# Fitting a helical minibinder to the strands of a Dyella lipo-like protein

A β-sheet offers a binder few deep pockets. At this site, small hydrophobic and hydroxyl-bearing side chains lay beside acidic residues and exposed backbone, so a binder had to cover greasy patches without stranding polar groups. The target was a lipo-like protein from Dyella, and the binder had 65 residues.

Target sequence: MVNSHRGSGIRVKIRFGLLMFGAVALAGCSWMPHFGKSKPPVQETLMKSLTGEVDFSAVSSLPPDAVLEVTLSDVSRQDAPARVIANDTISPVGASPASFVLTYEPKDLGDGVDFAVSARIHQGGKLLAISDTRVSVLGRSGNAGPVQVVLTPVQ

Starting binder: QSEFMKIFFEIKDDFEDILEKYGDDKEKLYKNQYKLEKKYKRNFKKDPRLKFIFRRYFEFVQELL

All structures and binding outcomes described here came from computational prediction, not from experiment.

At the start, the binder's first helix laid Phe4, Met5 and Phe8 around target Val101. Its third helix ran from Arg49, paired with target Asp88, to Phe60 and Glu63 near target Glu105. Each step was built on the running best and compared with it.

## Step 1: Positions 5 and 56

With tyrosine in place of Met5 and leucine in place of Arg56, predicted binding was greatly reduced. No reliable complex emerged. Met5 had rested on target Thr51, Ser99 and Val101, while Arg56 had hydrogen-bonded to target Thr103. A rigid ring may have fitted poorly, and leucine cannot form such bonds, but the two effects were not separated.

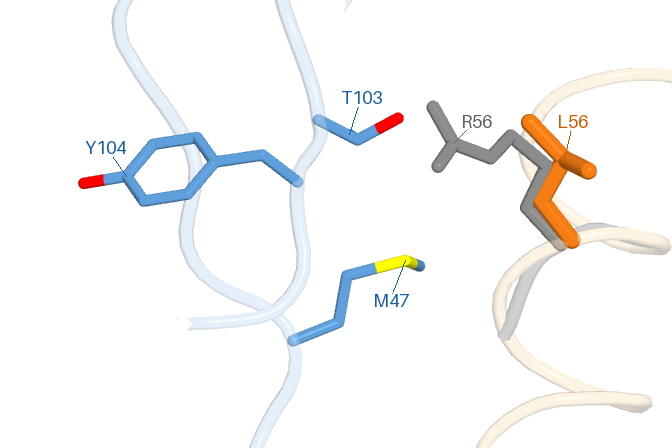
Leucine in place of Arg56, overlaid on the earlier pose near target Met47, Thr103 and Tyr104, with the old side chain gray, the new orange and target residues blue. Here and below, any dashes link polar atoms that lie close in one sampled model; only those that persist from model to model count as bonds in the text.

## Step 2: Position 47

Asparagine in place of Asp47 was predicted to diminish binding. Neither version of this binder loop residue held a steady target contact. The pose shifted and binder Phe8 left target Ser49, suggesting an indirect effect, perhaps through the loop's shape.

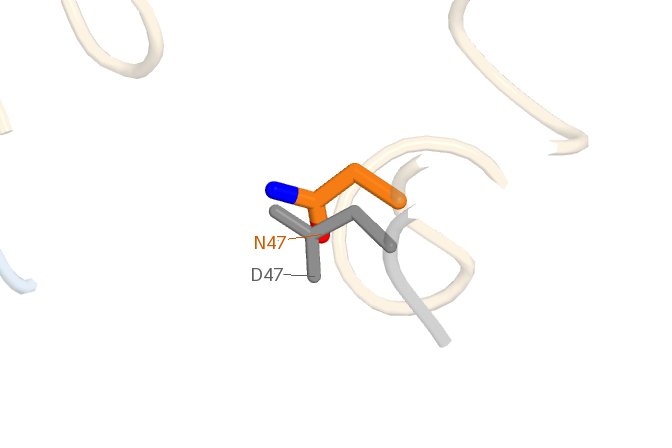
Asparagine in place of Asp47, with no target residue near enough to show.

## Step 3: Positions 56 and 57

Serine in place of Arg56 and lysine in place of Tyr57 brought a large predicted loss. The variant could not be placed with confidence. Both original side chains had leaned on target Met47, which a short hydroxyl side chain and a charged one would probably cover poorly.

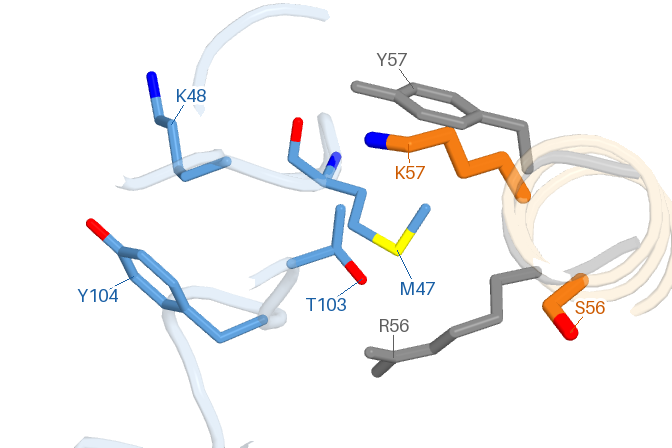
Serine in place of Arg56 and lysine in place of Tyr57, overlaid on the earlier pose near target Met47 and Thr103.

## Step 4: Position 57

Glutamine in place of Tyr57 left predicted binding essentially unchanged. Like tyrosine, it touched target Met47, and it also hydrogen-bonded to the backbone of target Thr45 and Met47. Those bonds may have offset the missing ring. The starting design remained the running best.

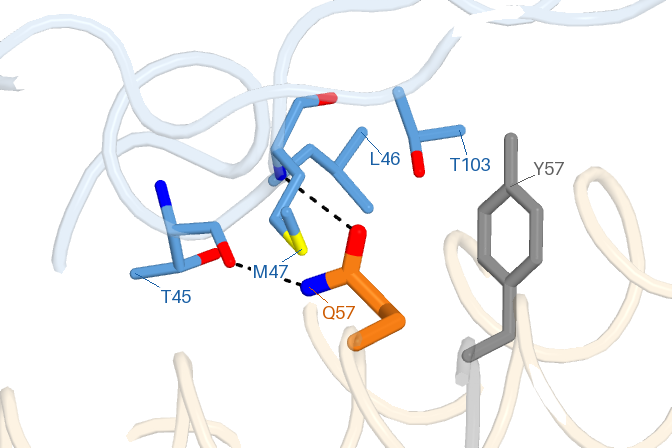
Glutamine in place of Tyr57, beside target Thr45, Leu46 and Met47.

## Step 5: Positions 60 and 63

With asparagine in place of Phe60 and glutamine in place of Glu63, predicted affinity rose. Phe60 had spread across target Thr45, Leu46, Met47 and Glu105. The smaller asparagine still touched Leu46 and Met47 and added a hydrogen bond to the Met47 backbone. Glutamine made no steady contact but removed a negative charge beside target Glu105. Either the new bond or the relief of repulsion could have helped, and both mutations were carried forward.

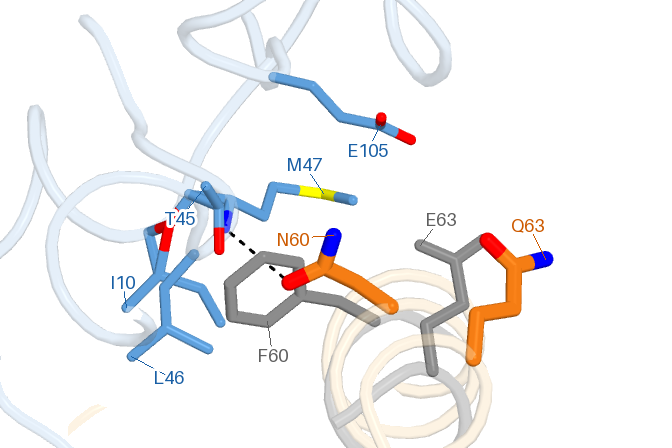
Asparagine in place of Phe60 and glutamine in place of Glu63, near target Leu46, Met47 and Glu105.

## Step 6: Positions 9 and 12

The variant with asparagine in place of Phe9 and proline in place of Lys12 was predicted to bind far worse. Neither original residue had steadily touched the target, and proline only grazed target Leu46. Binder Phe4, however, came away from target Val101. Proline disrupts helical hydrogen bonding, and losing phenylalanine may have loosened the fold, so either could have disturbed the first helix.

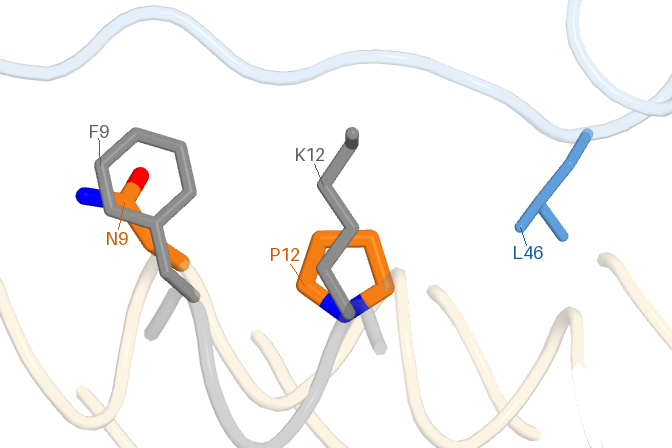
Asparagine in place of Phe9 and proline in place of Lys12, with target Leu46.

## Step 7: Positions 19 and 24

Isoleucine in place of Leu19 and glutamate in place of Asp24 gave a predicted gain. Isoleucine kept leucine's contact with target Leu46, while the loop glutamate had no steady partner. As the pose shifted, binder Asn60 and Gln63 formed hydrogen bonds to target Glu105, a possible indirect benefit. The pair joined the running best.

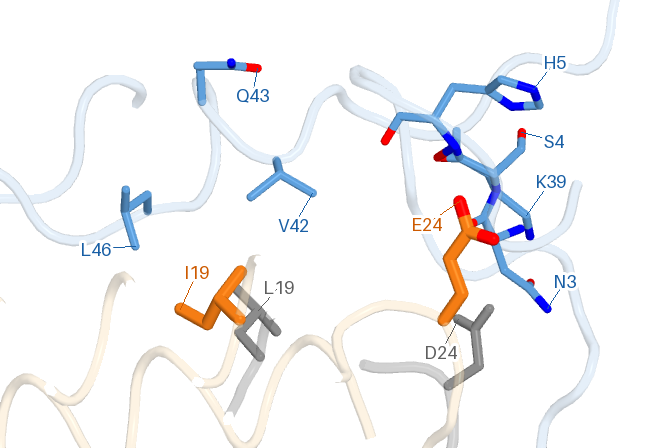
Isoleucine in place of Leu19 and glutamate in place of Asp24, near target Lys39, Val42 and Leu46.

## Step 8: Positions 24 and 27

Lysine in place of Glu24 and lysine in place of Glu27 made no appreciable difference to predicted binding. Neither position engaged the target before or after, which probably explained why two charge reversals were tolerated. They were not kept.

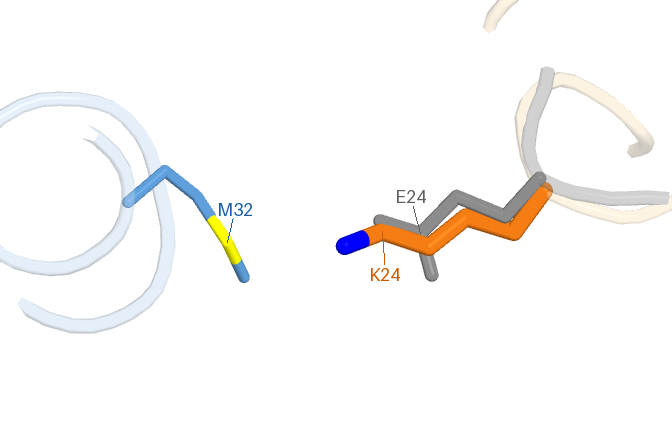
Lysine in place of Glu24, with target Met32.

## Step 9: Position 44

Leucine in place of Phe44 was predicted to boost binding. Neither side chain, on the second helix, had steady contact with the target. In the shifted pose, binder Tyr57 hydrogen-bonded to target Ser49 and binder Gln63 met target Leu46, although Asn60 lost its bond to target Glu105. Repacking within the binder was plausible, but the contacts gave no clear explanation. This became the running best.

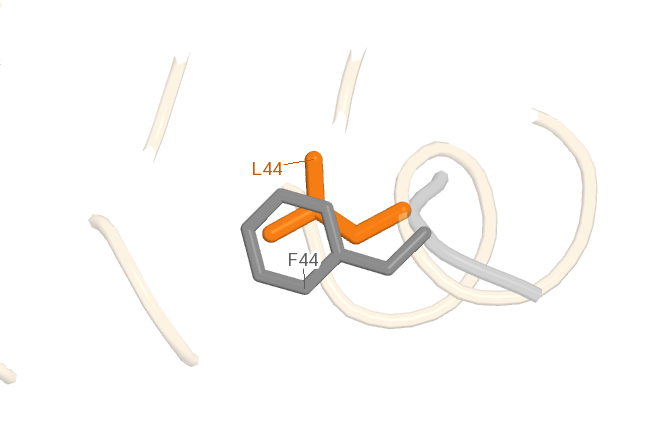
Leucine in place of Phe44, with no target residue within drawing range.

## Step 10: Position 53

With asparagine in place of Ile53, predicted affinity fell steeply. Isoleucine had sat against target Val101, whereas asparagine hydrogen-bonded to target Thr103 instead. An amide must shed water to form such a bond, which apparently made it a poor trade for hydrophobic contact at the center of the site.

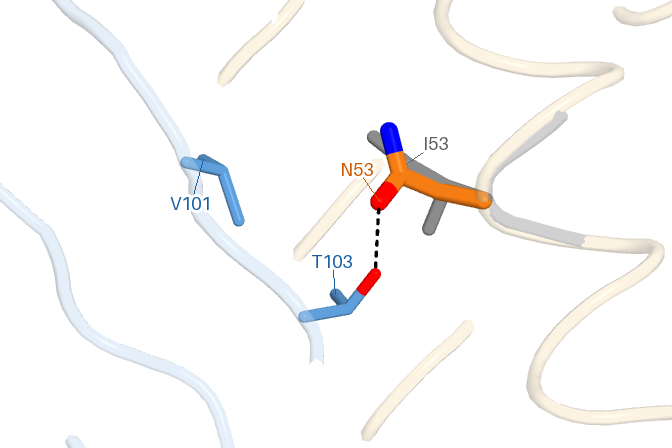
Asparagine in place of Ile53, beside target Val101 and Thr103.

## Step 11: Positions 60 and 64

Alanine in place of Asn60 and glutamine in place of Leu64 sharply reduced predicted binding. Alanine still touched target Met47 but lost the backbone hydrogen bond and the contact with target Leu46. Glutamine lay against Leu46, where leucine had reached target Val42. Both mutations gave up a plausible anchor, so neither could be singled out.

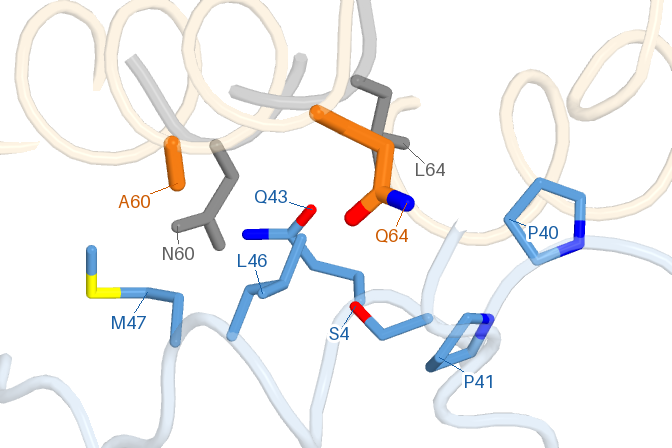
Alanine in place of Asn60 and glutamine in place of Leu64, near target Leu46 and Met47.

## Step 12: Positions 63 and 64

Predicted binding stayed about level with tyrosine in place of Gln63 and asparagine in place of Leu64. Position 63 let go of target Leu46, and position 64 exchanged target Val42 for a hydrogen bond to target Glu105. This end of the helix seemed adaptable, hinting that Asn60 had mattered more in the previous step. The running best stood.

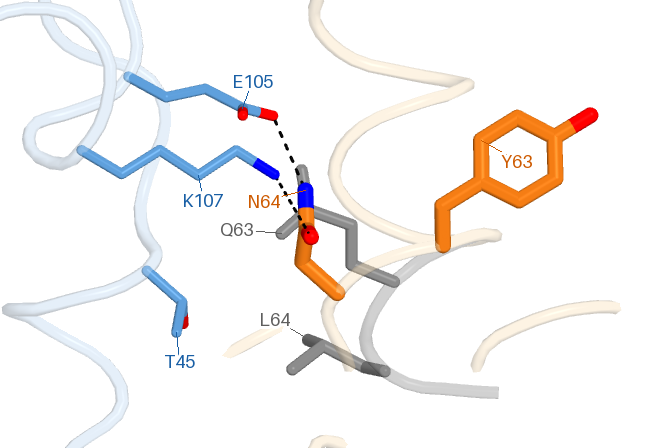
Tyrosine in place of Gln63 and asparagine in place of Leu64, near target Thr45, Glu105 and Lys107.

## Step 13: Positions 24 and 56

Lysine in place of Glu24 and leucine in place of Arg56 led to a large predicted loss. In the running best, Arg56 lay on target Met47 and Thr103, hydrogen-bonded to Thr103 and formed a salt bridge with target Glu105. Leucine retained only the nonpolar contact with Thr103. Lys24 had no steady partner and had been tolerated in step 8, making position 56 the likelier cause.

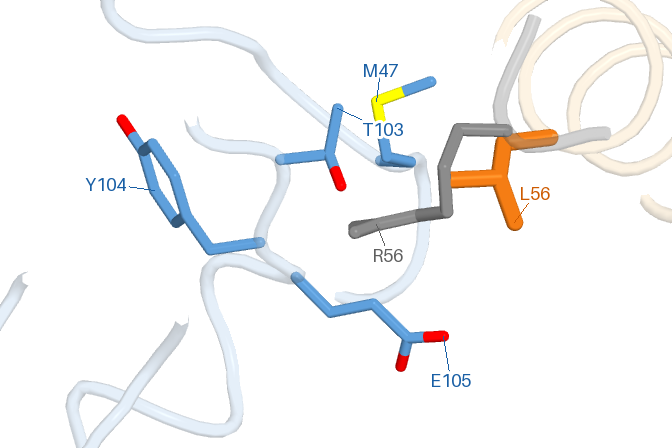
Leucine in place of Arg56, beside target Met47, Thr103 and Glu105.

## Step 14: Position 1

With asparagine in place of Gln1, predicted affinity was little changed. Glutamine had only brushed target Ser99, while asparagine hydrogen-bonded to it and to the backbone of target Pro97. Bonds from a mobile, water-exposed terminus may be worth little. The mutation was not adopted.

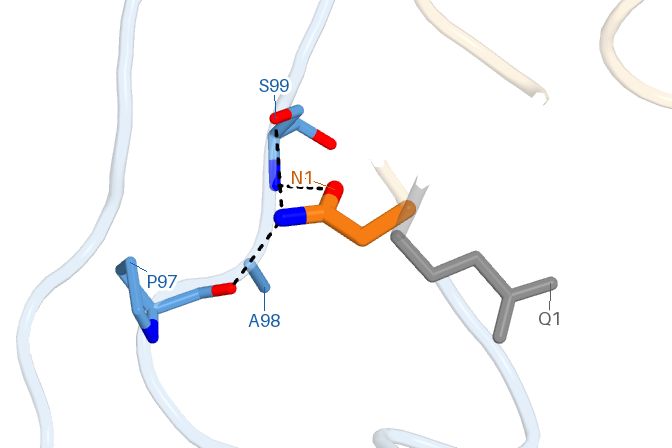
Asparagine in place of Gln1, beside target Pro97, Ala98 and Ser99.

## Step 15: Positions 8 and 56

Lysine in place of Phe8 and leucine in place of Arg56 were together predicted to diminish binding severely. No dependable pose was found. Phe8 had covered target Ser49, Thr51 and Val101, an uncharged surface probably ill-suited to lysine, but its contribution could not be separated from that of the missing arginine.

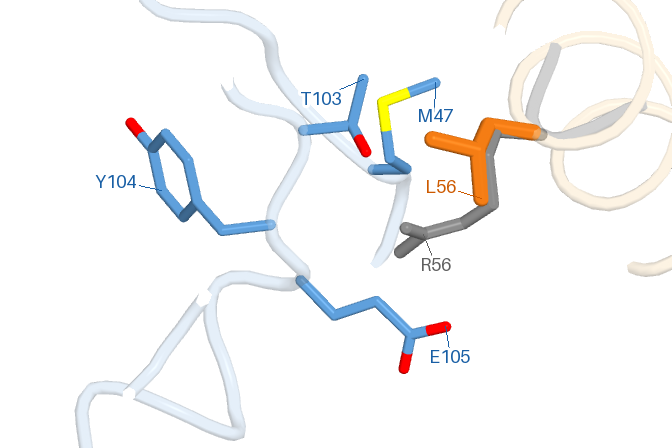
Leucine in place of Arg56, overlaid on the earlier pose near target Met47, Thr103 and Glu105.

## Step 16: Positions 24 and 60

With aspartate in place of Glu24 and phenylalanine in place of Asn60, the design was predicted to bind worse. Both mutations restored starting residues. Aspartate merely skimmed target Lys39. Phenylalanine regained its broad contact with target Thr45, Leu46, Met47 and Glu105 but could not replace asparagine's bond to the Met47 backbone. Together with steps 5 and 11, this suggested a preference for the amide, though position 60 never changed alone.

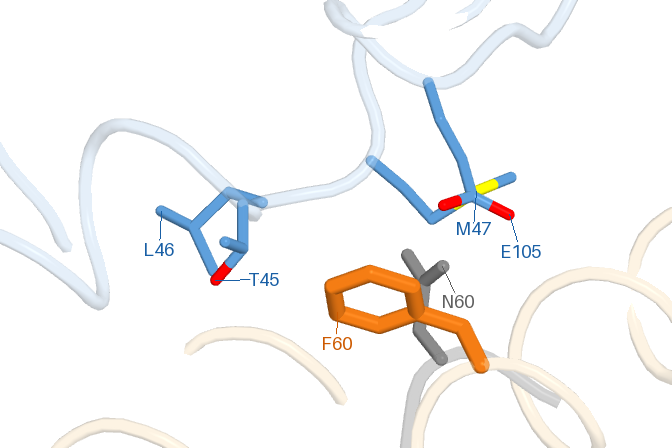
Phenylalanine in place of Asn60, against target Thr45, Leu46, Met47 and Glu105.

## Step 17: Positions 19 and 49

Valine in place of Ile19 and glutamine in place of Arg49 sent predicted affinity far down. The modelled complex was too uncertain to interpret. Ile19 had hardly reached target Leu46, whereas Arg49 had paired with target Asp88, lain on Ile90 and hydrogen-bonded to the Ser99 backbone. Shorter, neutral glutamine cannot form that salt bridge, making it the more probable cause.

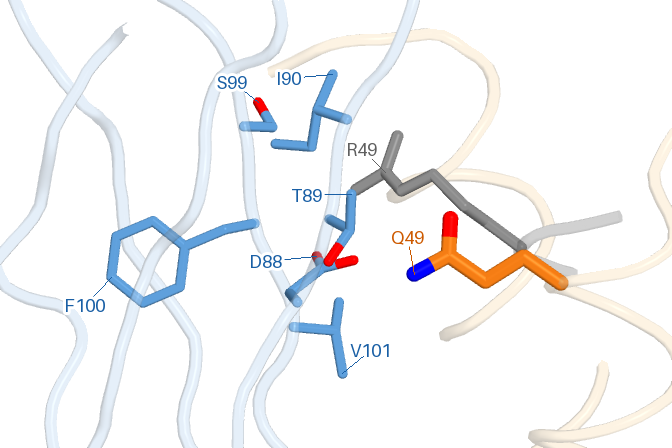
Glutamine in place of Arg49, overlaid on the earlier pose near target Asp88, Ile90 and Ser99.

## Step 18: Position 56

Isoleucine in place of Arg56 greatly reduced predicted binding. It preserved contact with target Met47 and Thr103 but lost the Thr103 hydrogen bond and the Glu105 salt bridge. This lone mutation suggested that hydrophobic contact could not substitute for arginine's charged tip, consistent with the leucine and serine variants.

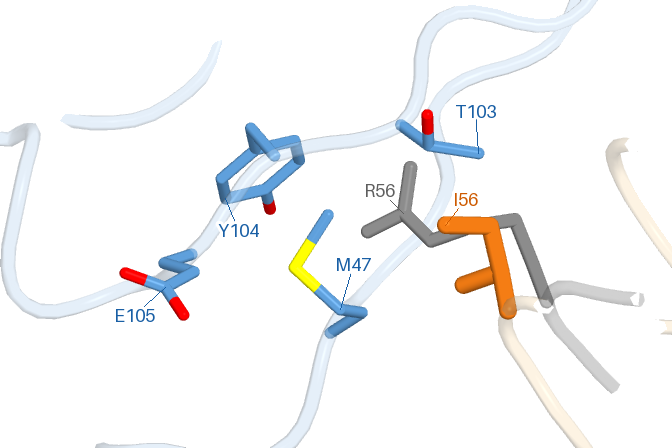
Isoleucine in place of Arg56, beside target Met47, Thr103 and Glu105.

## What this target wants from a binder

The best design overall came from step 9 and carried Ile19, Glu24, Leu44, Asn60 and Gln63. It had a confidently modelled interface and was predicted to bind far better than the start.

Final binder: QSEFMKIFFEIKDDFEDIIEKYGEDKEKLYKNQYKLEKKYKRNLKKDPRLKFIFRRYFENVQQLL

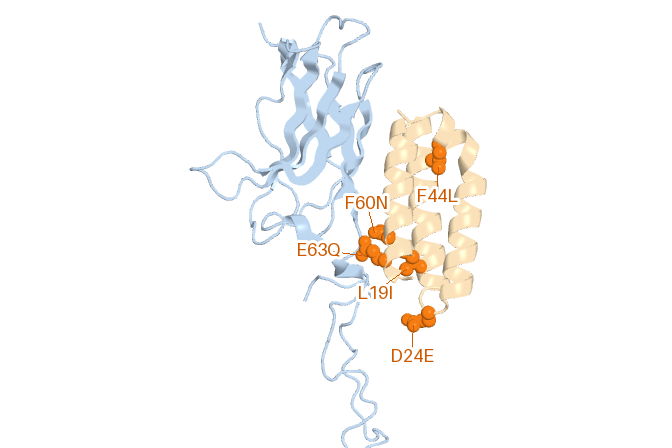
The final complex, with the target pale blue, the binder pale orange and side chains that differ from the start as orange spheres.

The predictions favored a hydrophobic center flanked by two arginines. Binder Phe4, Met5, Phe8 and Ile53 gathered around target Val101, with the clearest evidence for a nonpolar side chain at position 53. Binder Arg56 served target Thr103 and Glu105, while binder Arg49, less directly tested, served target Asp88.

Beside target Met47, the predictions leaned toward a small amide at binder position 60 that could reach the backbone, and accepted tyrosine or glutamine at 57. They favored designs with a neutral residue at 63, near target Glu105. Away from the interface, they preferred leucine to phenylalanine at binder position 44 and aspartate to asparagine at 47.

They disfavored variants that removed either arginine, brought polar side chains into the hydrophobic center or put proline in the first helix. Extra hydrogen bonds at the binder's tip brought no predicted advantage.